Tuning an antibody Fv against a PAS domain protein

The target, from the PAS domain S-box protein of Pseudomonas viridiflava: LQLSEEKFAKAFHASPDGLTISRVRDGVILEVNEGFSRITGYTEKQCLERSTLDLGIWADLSERQAVIEHIKRHGSVHEFRTRIRGSEGNIRLCELSAHPVLIDGEGCLLTISRDVT

The starting Fv: VH: DVQLQESGPSLVKPSQTLSLTCSVTGDSVTSDGWSWIRKFPGNRLEYMGFVLPGGFLIYNPSLKSRISITRDTSKNQYYLDLNSVTTEDTATYYCANSDLDYWGQGTLVTVSA VL: DIVLTQSPATLSVTPGNSVSLSCRASQSTNGDLHWYQQKSHESPRLLIKYASTLESGIPSRFSGSGSGTDFTLSINSVETEDFGMYFCQQEKDLDLTFGGGTKLEIK

Folding the sequences together gives this model.
């Protein structure tokens, strides 16, 4: 268990892509990596215990709706192109993948964002 | 044209497991997400849970210790098991897809000694 | 969890008059709020998706408005077939809850 937790943490934080883990029931961000902060400009402290809606990172909410609908129909979403608004108002084009996962009995969403601007 | 049909007992005794079947036609049970909803006497609706394609489950927290949703791809069906029922579980039970735009007709289940 | 409070619980109306039904969310839903109608002995029927988008086949006398936490379903010139229960439903980030419902009944 301890070894598995260490492997996860190293992979999560070493990834060049932006990673988040959020809780499904309220959208609250539980984990972010440095890649997410580089893409969005938000620090870890600014993200934790807030949702991506609260941060305003969705440049077009209809794209968020499409992602959620795709997950409901297909179980996940893979390389969906979307526009992400950063903390300075800058727009970045990202490929977004999202996968439901169960963590400590809680439904969560693992989201992967790759900047393709 | 997707159609959903609930089936199962109309009467269950307290402390038993309520087991319902939803038969899906017009789509594969693995090609969409599927849910269970119930309506209590007095017209209150409660979302019970769903299963996504790939088998991921999300349950209403108030039911999480008692509910199980499963699928059988060979029969194109999905199921609700609700354990340890009481008279408060008396309701009309509906199956539906995850977007809630296709609903079954509903089946009334009464829990009574 | 997001709690949806519908008001009034019961609304009596003479056919031909217009009504508005309220749904208030305990926190912002980002517009993922939907409205359903359920008549006696029928399954729920989706009327409006995403606060304001009217579903195909639903009469134009139905409309939805609102954002954030406050949402309204309006029925312009109520017809006799409109009586029944009305529910709002939210699905923020795959968490689904229903409001307690409003019963629309003949005055």

Antibody residues carry H: for the heavy chain or L: for the light, and target residues have no prefix. Numbering is sequential along each chain. Every structure and effect described here is computed, and none has been measured.

The site centers on a helical stretch bearing Arg64, Glu69, Lys72 and Arg73. Around it lie a loop (Val24 to Asp26), the helical residues Leu53 and Asp54, and a nonpolar strand (Pro100 to Leu102). The starting Fv meets the helix's positive charges with acidic side chains and lays CDR-H2 against the strand. Each mutant is made from, and compared with, the best design so far, called the incumbent.

We begin with L:Asp93Gly in CDR-L3, where the aspartate forms a salt bridge with Arg64. Predicted affinity is higher, and the mutant becomes the incumbent. Glycine only grazes the target and L:Lys92 leaves Leu53, but L:Leu94 gains a backbone hydrogen bond with Val24. The loop may settle better without an acid near Asp26, even at the cost of a salt bridge.

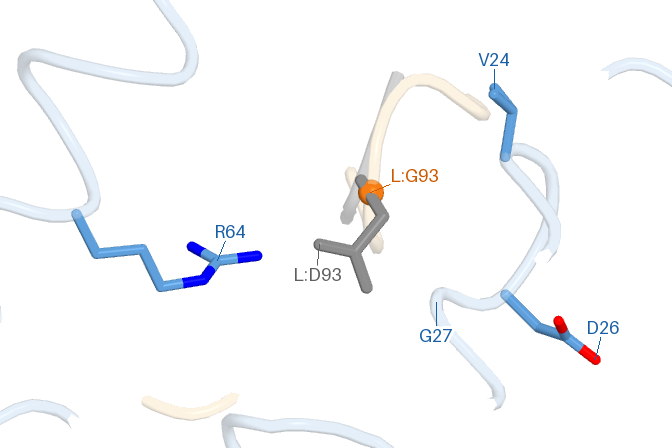
L:Asp93Gly near Val24, Asp26 and Arg64, with the old side chain gray, the new one orange and target residues blue. Each close-up shows one of several predicted models, with close polar atoms joined by dashes; the discussion ignores those that don't recur across predictions.

Next, H:Ser98Arg is paired with H:Asp101Ser in CDR-H3. The original serine rests against Lys72 and hydrogen-bonds to its backbone, while the aspartate pairs with Arg73. The combination is computed to be strongly unfavorable and is dropped. No reliable binding mode emerges. Making the loop more positive beside two basic residues plausibly causes repulsion, though neither mutation can be blamed alone.

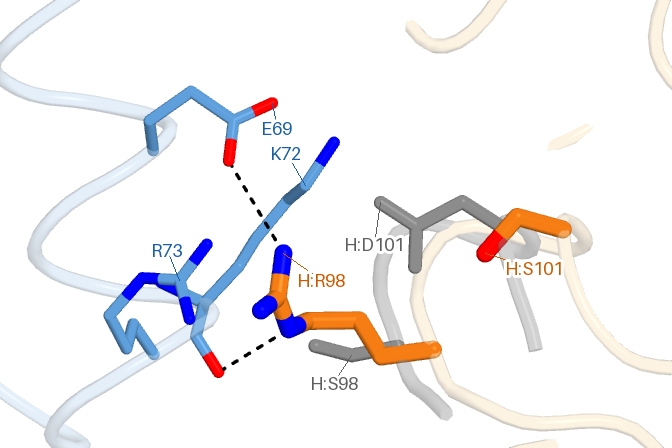
H:Ser98Arg and H:Asp101Ser with Glu69, Lys72 and Arg73.

H:Asp32Gly removes a CDR-H1 acid that paired with Arg73 at the start but only brushes Lys72 and Arg73 in the incumbent. Predicted affinity is essentially unchanged, so the aspartate stays. Glycine hardly reaches Arg73, and the like-charged L:Lys49 now lies near that arginine. The acid apparently contributes little.

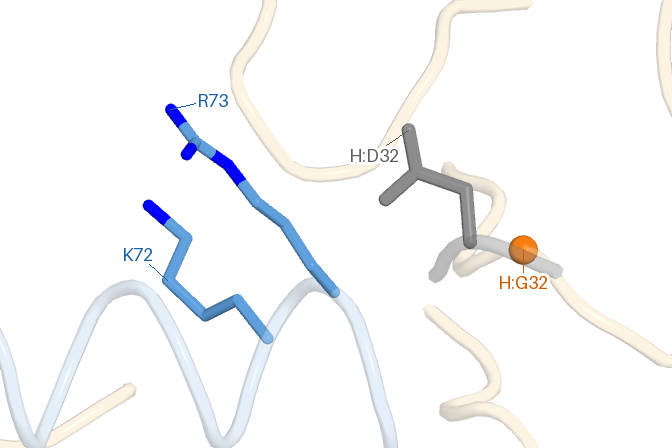
H:Asp32Gly beside Lys72 and Arg73.

In CDR-H2, H:Leu52Thr replaces a leucine lying against Lys72, Gly75 and Pro100. Predicted affinity is much lower, and the incumbent stands. The mutant cannot be placed on the target with confidence. Threonine, shorter and more polar, probably fails to fill the space between helix and strand.

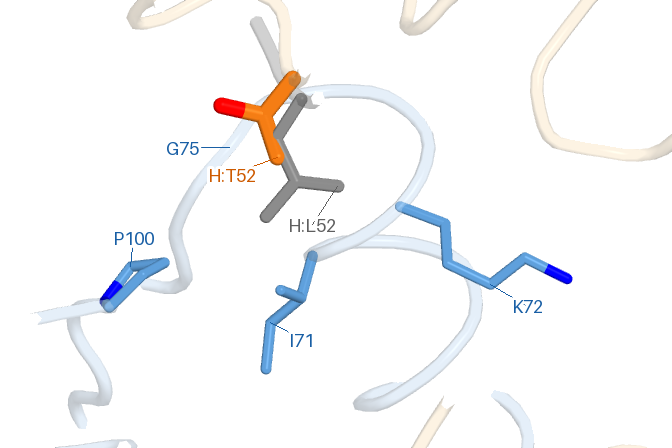
H:Leu52Thr among Ile71, Lys72, Gly75 and Pro100.

H:Pro53Tyr alters the neighboring proline, which sits against Arg73, His74 and Gly75. This is computed to be unfavorable, and proline is retained. Tyrosine keeps only the His74 contact. Elsewhere, H:Phe50 reaches Lys72 and L:Asp95 makes a backbone hydrogen bond with Arg25, but H:Asp99 approaches the like-charged Glu69. Compact proline likely fits the end of the helix better.

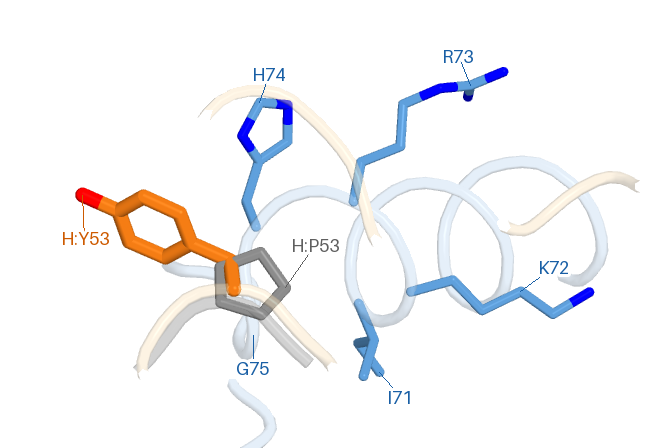
H:Pro53Tyr beside Arg73, His74 and Gly75.

The following mutant combines H:Ile58Leu and L:Leu94Phe. Both original residues touch Val24, and L:Leu94 also bonds to its backbone and contacts Lys72. Predicted affinity is higher, and both mutations are carried forward. The phenylalanine lies against Val24, Ile68 and Lys72, whereas H:Leu58 only skims Val24 and Gly107, and H:Leu52 loses Pro100. Broader nonpolar coverage by the ring is a reasonable explanation, but neither mutation is tested alone.

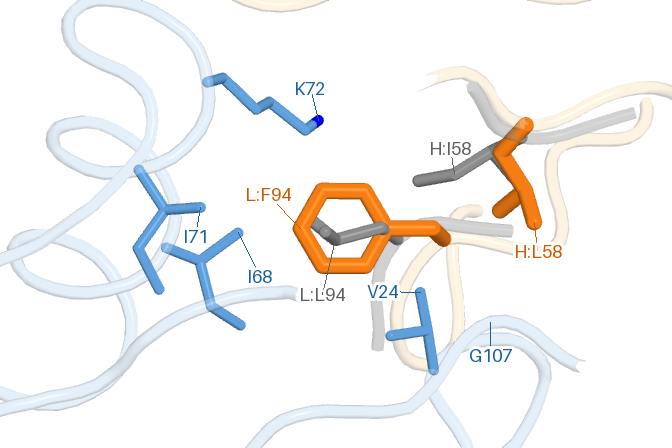
L:Leu94Phe and H:Ile58Leu with Val24, Ile68, Lys72 and Gly107.

H:Ser98Glu returns to the serine that hydrogen-bonds to the Lys72 backbone. It is computed to be strongly unfavorable, leaving the incumbent in place. There is no trustworthy complex to inspect. An acid beside a lysine sounds attractive, but H:Asp99 and L:Glu91 are already nearby, and another charge may be hard to accommodate.

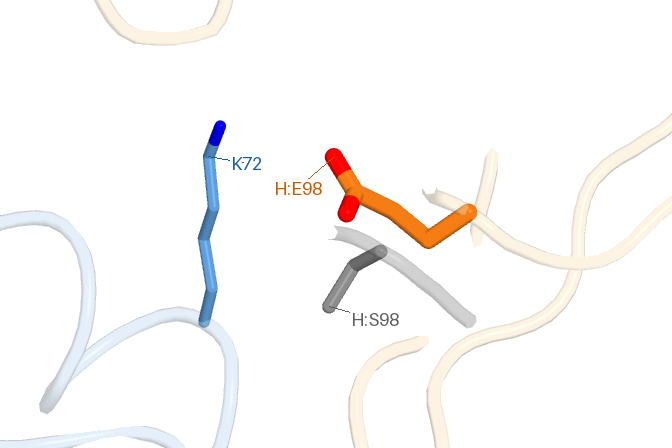
H:Ser98Glu next to Lys72.

L:Glu91Asp shortens a CDR-L3 acid that forms a salt bridge with Lys72. The change is computed to be roughly neutral and is not adopted. Aspartate makes the same bridge, suggesting that charge matters more here than reach.

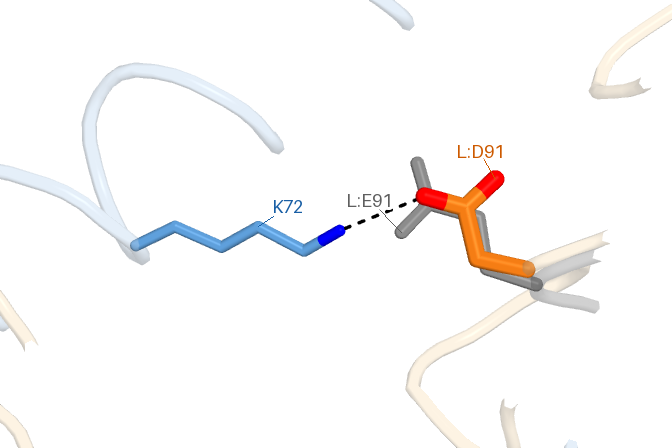
L:Glu91Asp next to Lys72.

Now consider L:Asn30Tyr together with L:Gly93Asn. The CDR-L1 asparagine touches Leu53, and the glycine lightly contacts Val24, Arg25 and Arg64. The pair is computed to be favorable and gives a new incumbent. Tyrosine keeps Leu53 and adds a hydrogen bond to Asp54. L:Asn93 nestles against Asp26 and Gly27, hydrogen-bonding to the Asp26 backbone and to Arg64, while L:Lys92 regains Leu53. Either mutation could supply the gain, since each adds polar contacts without adding charge.

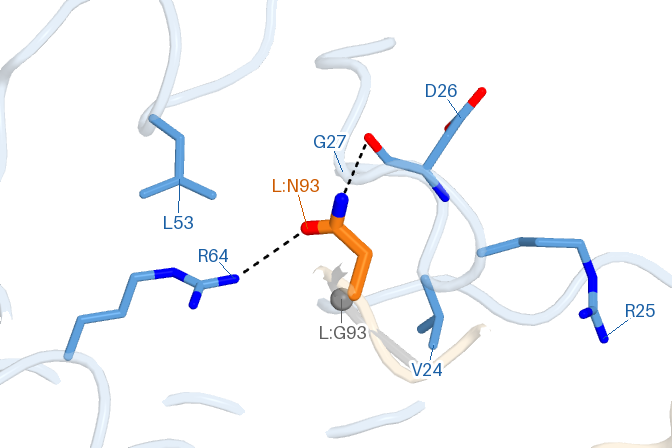
L:Gly93Asn among Arg25, Asp26, Gly27 and Arg64.

H:Phe56Leu removes a CDR-H2 ring that covers Pro100, Val101 and Gly107. Predicted affinity is lower, so phenylalanine remains. Leucine touches Pro100 and Leu102, and H:Leu52 recovers Pro100. The broad ring probably covers this nonpolar surface more fully.

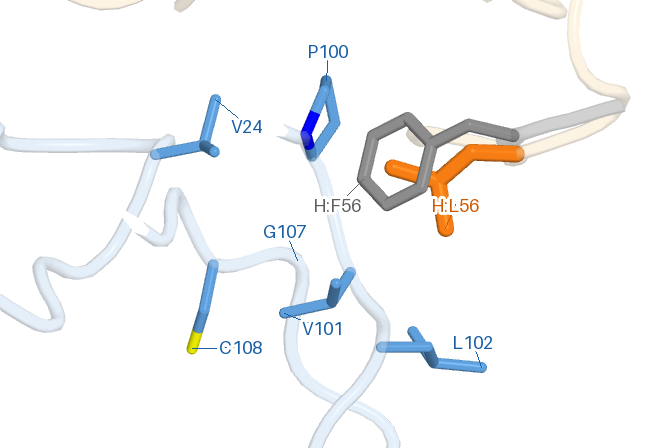
H:Phe56Leu with Pro100, Val101, Leu102 and Gly107.

With L:Asp95Pro, we replace a CDR-L3 aspartate that leans on Arg25. Predicted affinity is higher, and proline joins the incumbent. It has no lasting contact with the target. L:Phe94 gains a backbone hydrogen bond with Arg25 but leaves Val24, and L:Asn93 loses its hydrogen bonds to Asp26 and Arg64. These contacts do not clearly explain the gain; proline may stiffen the loop in a useful shape.

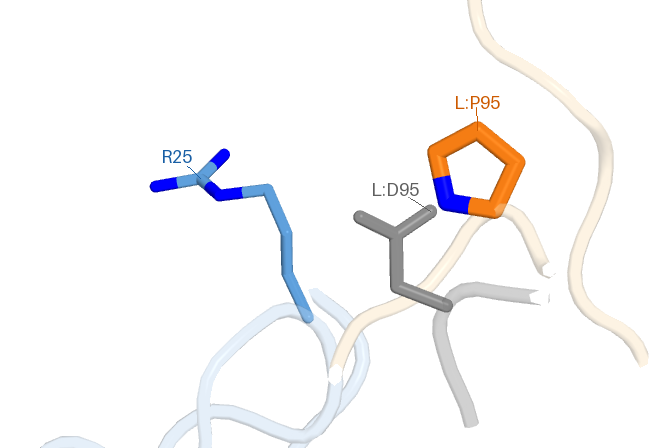
L:Asp95Pro near Arg25.

H:Leu52Tyr and H:Pro53Gln are then made together. The leucine currently contacts Ile71, Lys72 and Gly75, and the proline Arg73 through Gly75. This mutant is computed to be unfavorable and is set aside. Tyrosine reaches Pro100, but neither new residue touches Gly75. H:Gly33 loses its backbone hydrogen bond with Lys72, although H:Phe50 and H:Ser98 gain contacts with that lysine. The larger side chains may shift the heavy chain on the helix, with each one's share unknown.

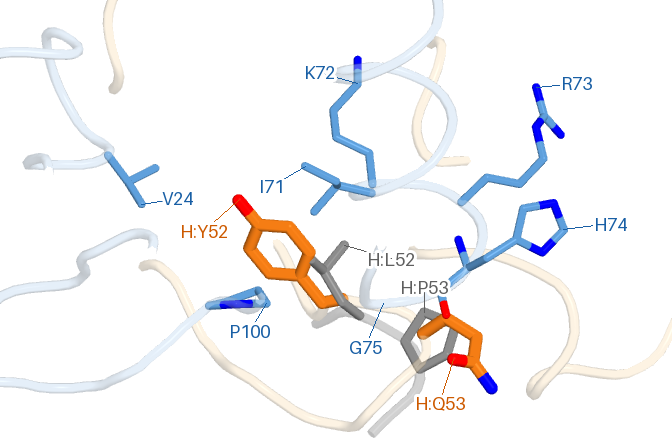
H:Leu52Tyr and H:Pro53Gln with Ile71 through Gly75 and Pro100.

Another mutant joins H:Phe56Leu to H:Ser98Asp. Here the ring spans Pro100 through Leu102 and Gly107, and the serine rests on Lys72. Predicted affinity is lower, and neither mutation is kept. Leucine holds only Pro100 and Val101, while aspartate touches Lys72 without a salt bridge. Among other shifts, H:Leu52 trades Gly75 for Pro100 and H:Asp101 pairs with Arg73. Since H:Phe56Leu alone is already computed to be unfavorable, the aspartate's effect is unclear.

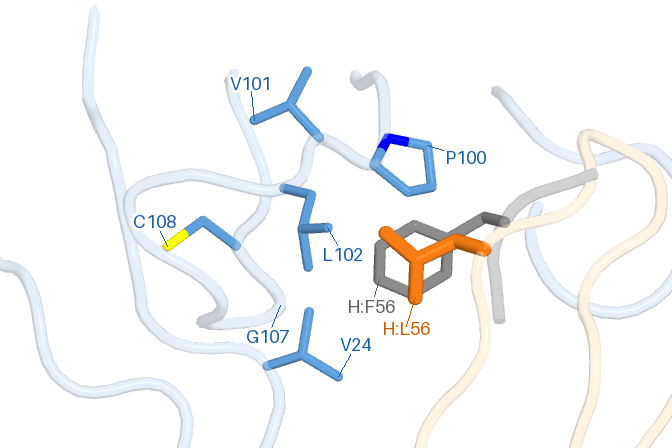
H:Phe56Leu with the Pro100 to Leu102 strand and Gly107.

H:Ser98Gly strips away the side chain resting on Lys72. Predicted affinity scarcely moves, and the incumbent holds. Glycine makes only a glancing contact with the lysine, so the serine hydroxyl seems dispensable.

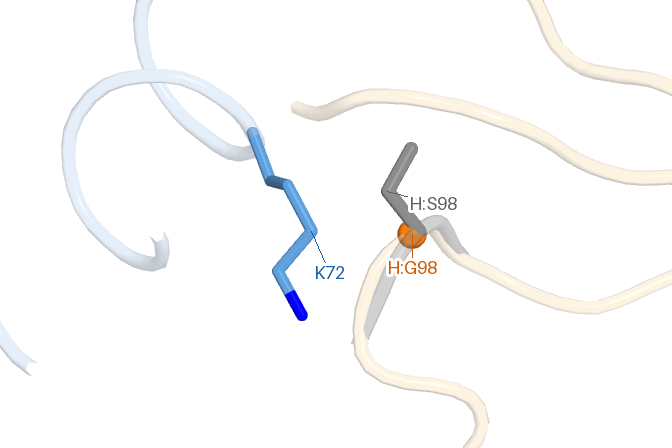
H:Ser98Gly beside Lys72.

H:Ser98Met puts a long, uncharged side chain at the same Lys72 contact. It is computed to be about neutral, and serine stays. Methionine also lies against the lysine. With both glycine and methionine tolerated, the earlier losses involving this position more likely reflect charge than size.

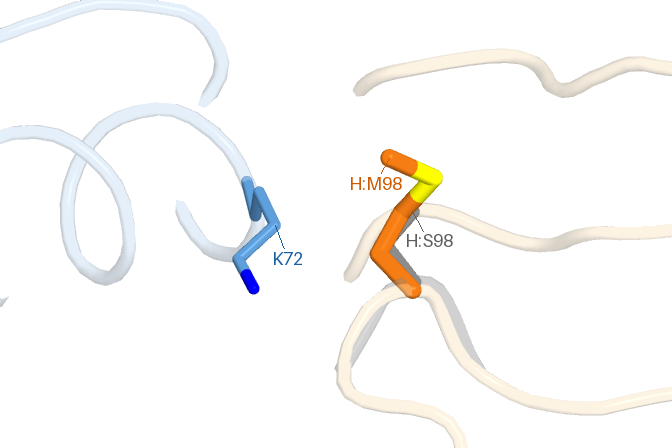
H:Ser98Met beside Lys72.

The best design overall is therefore the incumbent carrying H:Ile58Leu, L:Asn30Tyr, L:Asp93Asn (by way of glycine), L:Leu94Phe and L:Asp95Pro. Its predicted affinity is much higher than that of the starting Fv, and its interface is modelled with confidence.

Its sequence: VH: DVQLQESGPSLVKPSQTLSLTCSVTGDSVTSDGWSWIRKFPGNRLEYMGFVLPGGFLLYNPSLKSRISITRDTSKNQYYLDLNSVTTEDTATYYCANSDLDYWGQGTLVTVSA VL: DIVLTQSPATLSVTPGNSVSLSCRASQSTYGDLHWYQQKSHESPRLLIKYASTLESGIPSRFSGSGSGTDFTLSINSVETEDFGMYFCQQEKNFPLTFGGGTKLEIK

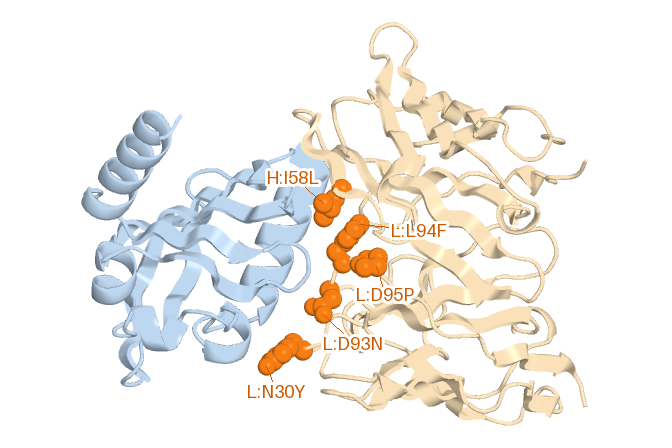
The whole final complex, with the target pale blue, the Fv pale orange and side chains that differ from the start as orange spheres.

What does this target want from a binder? On the helix, the predictions favor acids facing the basic residues: H:Asp99 and either acid at L:91 for Lys72, and L:Asp32 for Arg64. The H:Gly33 backbone also holds Lys72, and L:Tyr50 hydrogen-bonds to Glu69. Across the helix end and the strand, they favor well-fitted nonpolar side chains, namely leucine at H:52, proline at H:53 and phenylalanine at H:56.

On the light-chain side, they favor an uncharged residue at L:93 and proline at L:95. Aromatic rings at L:30 and L:94 and leucine at H:58 are supported only as members of paired mutations. The predictions argue against a small polar residue at H:52, bulk at H:53, loss of the ring at H:56, and charge at H:98, where uncharged residues of very different sizes are tolerated.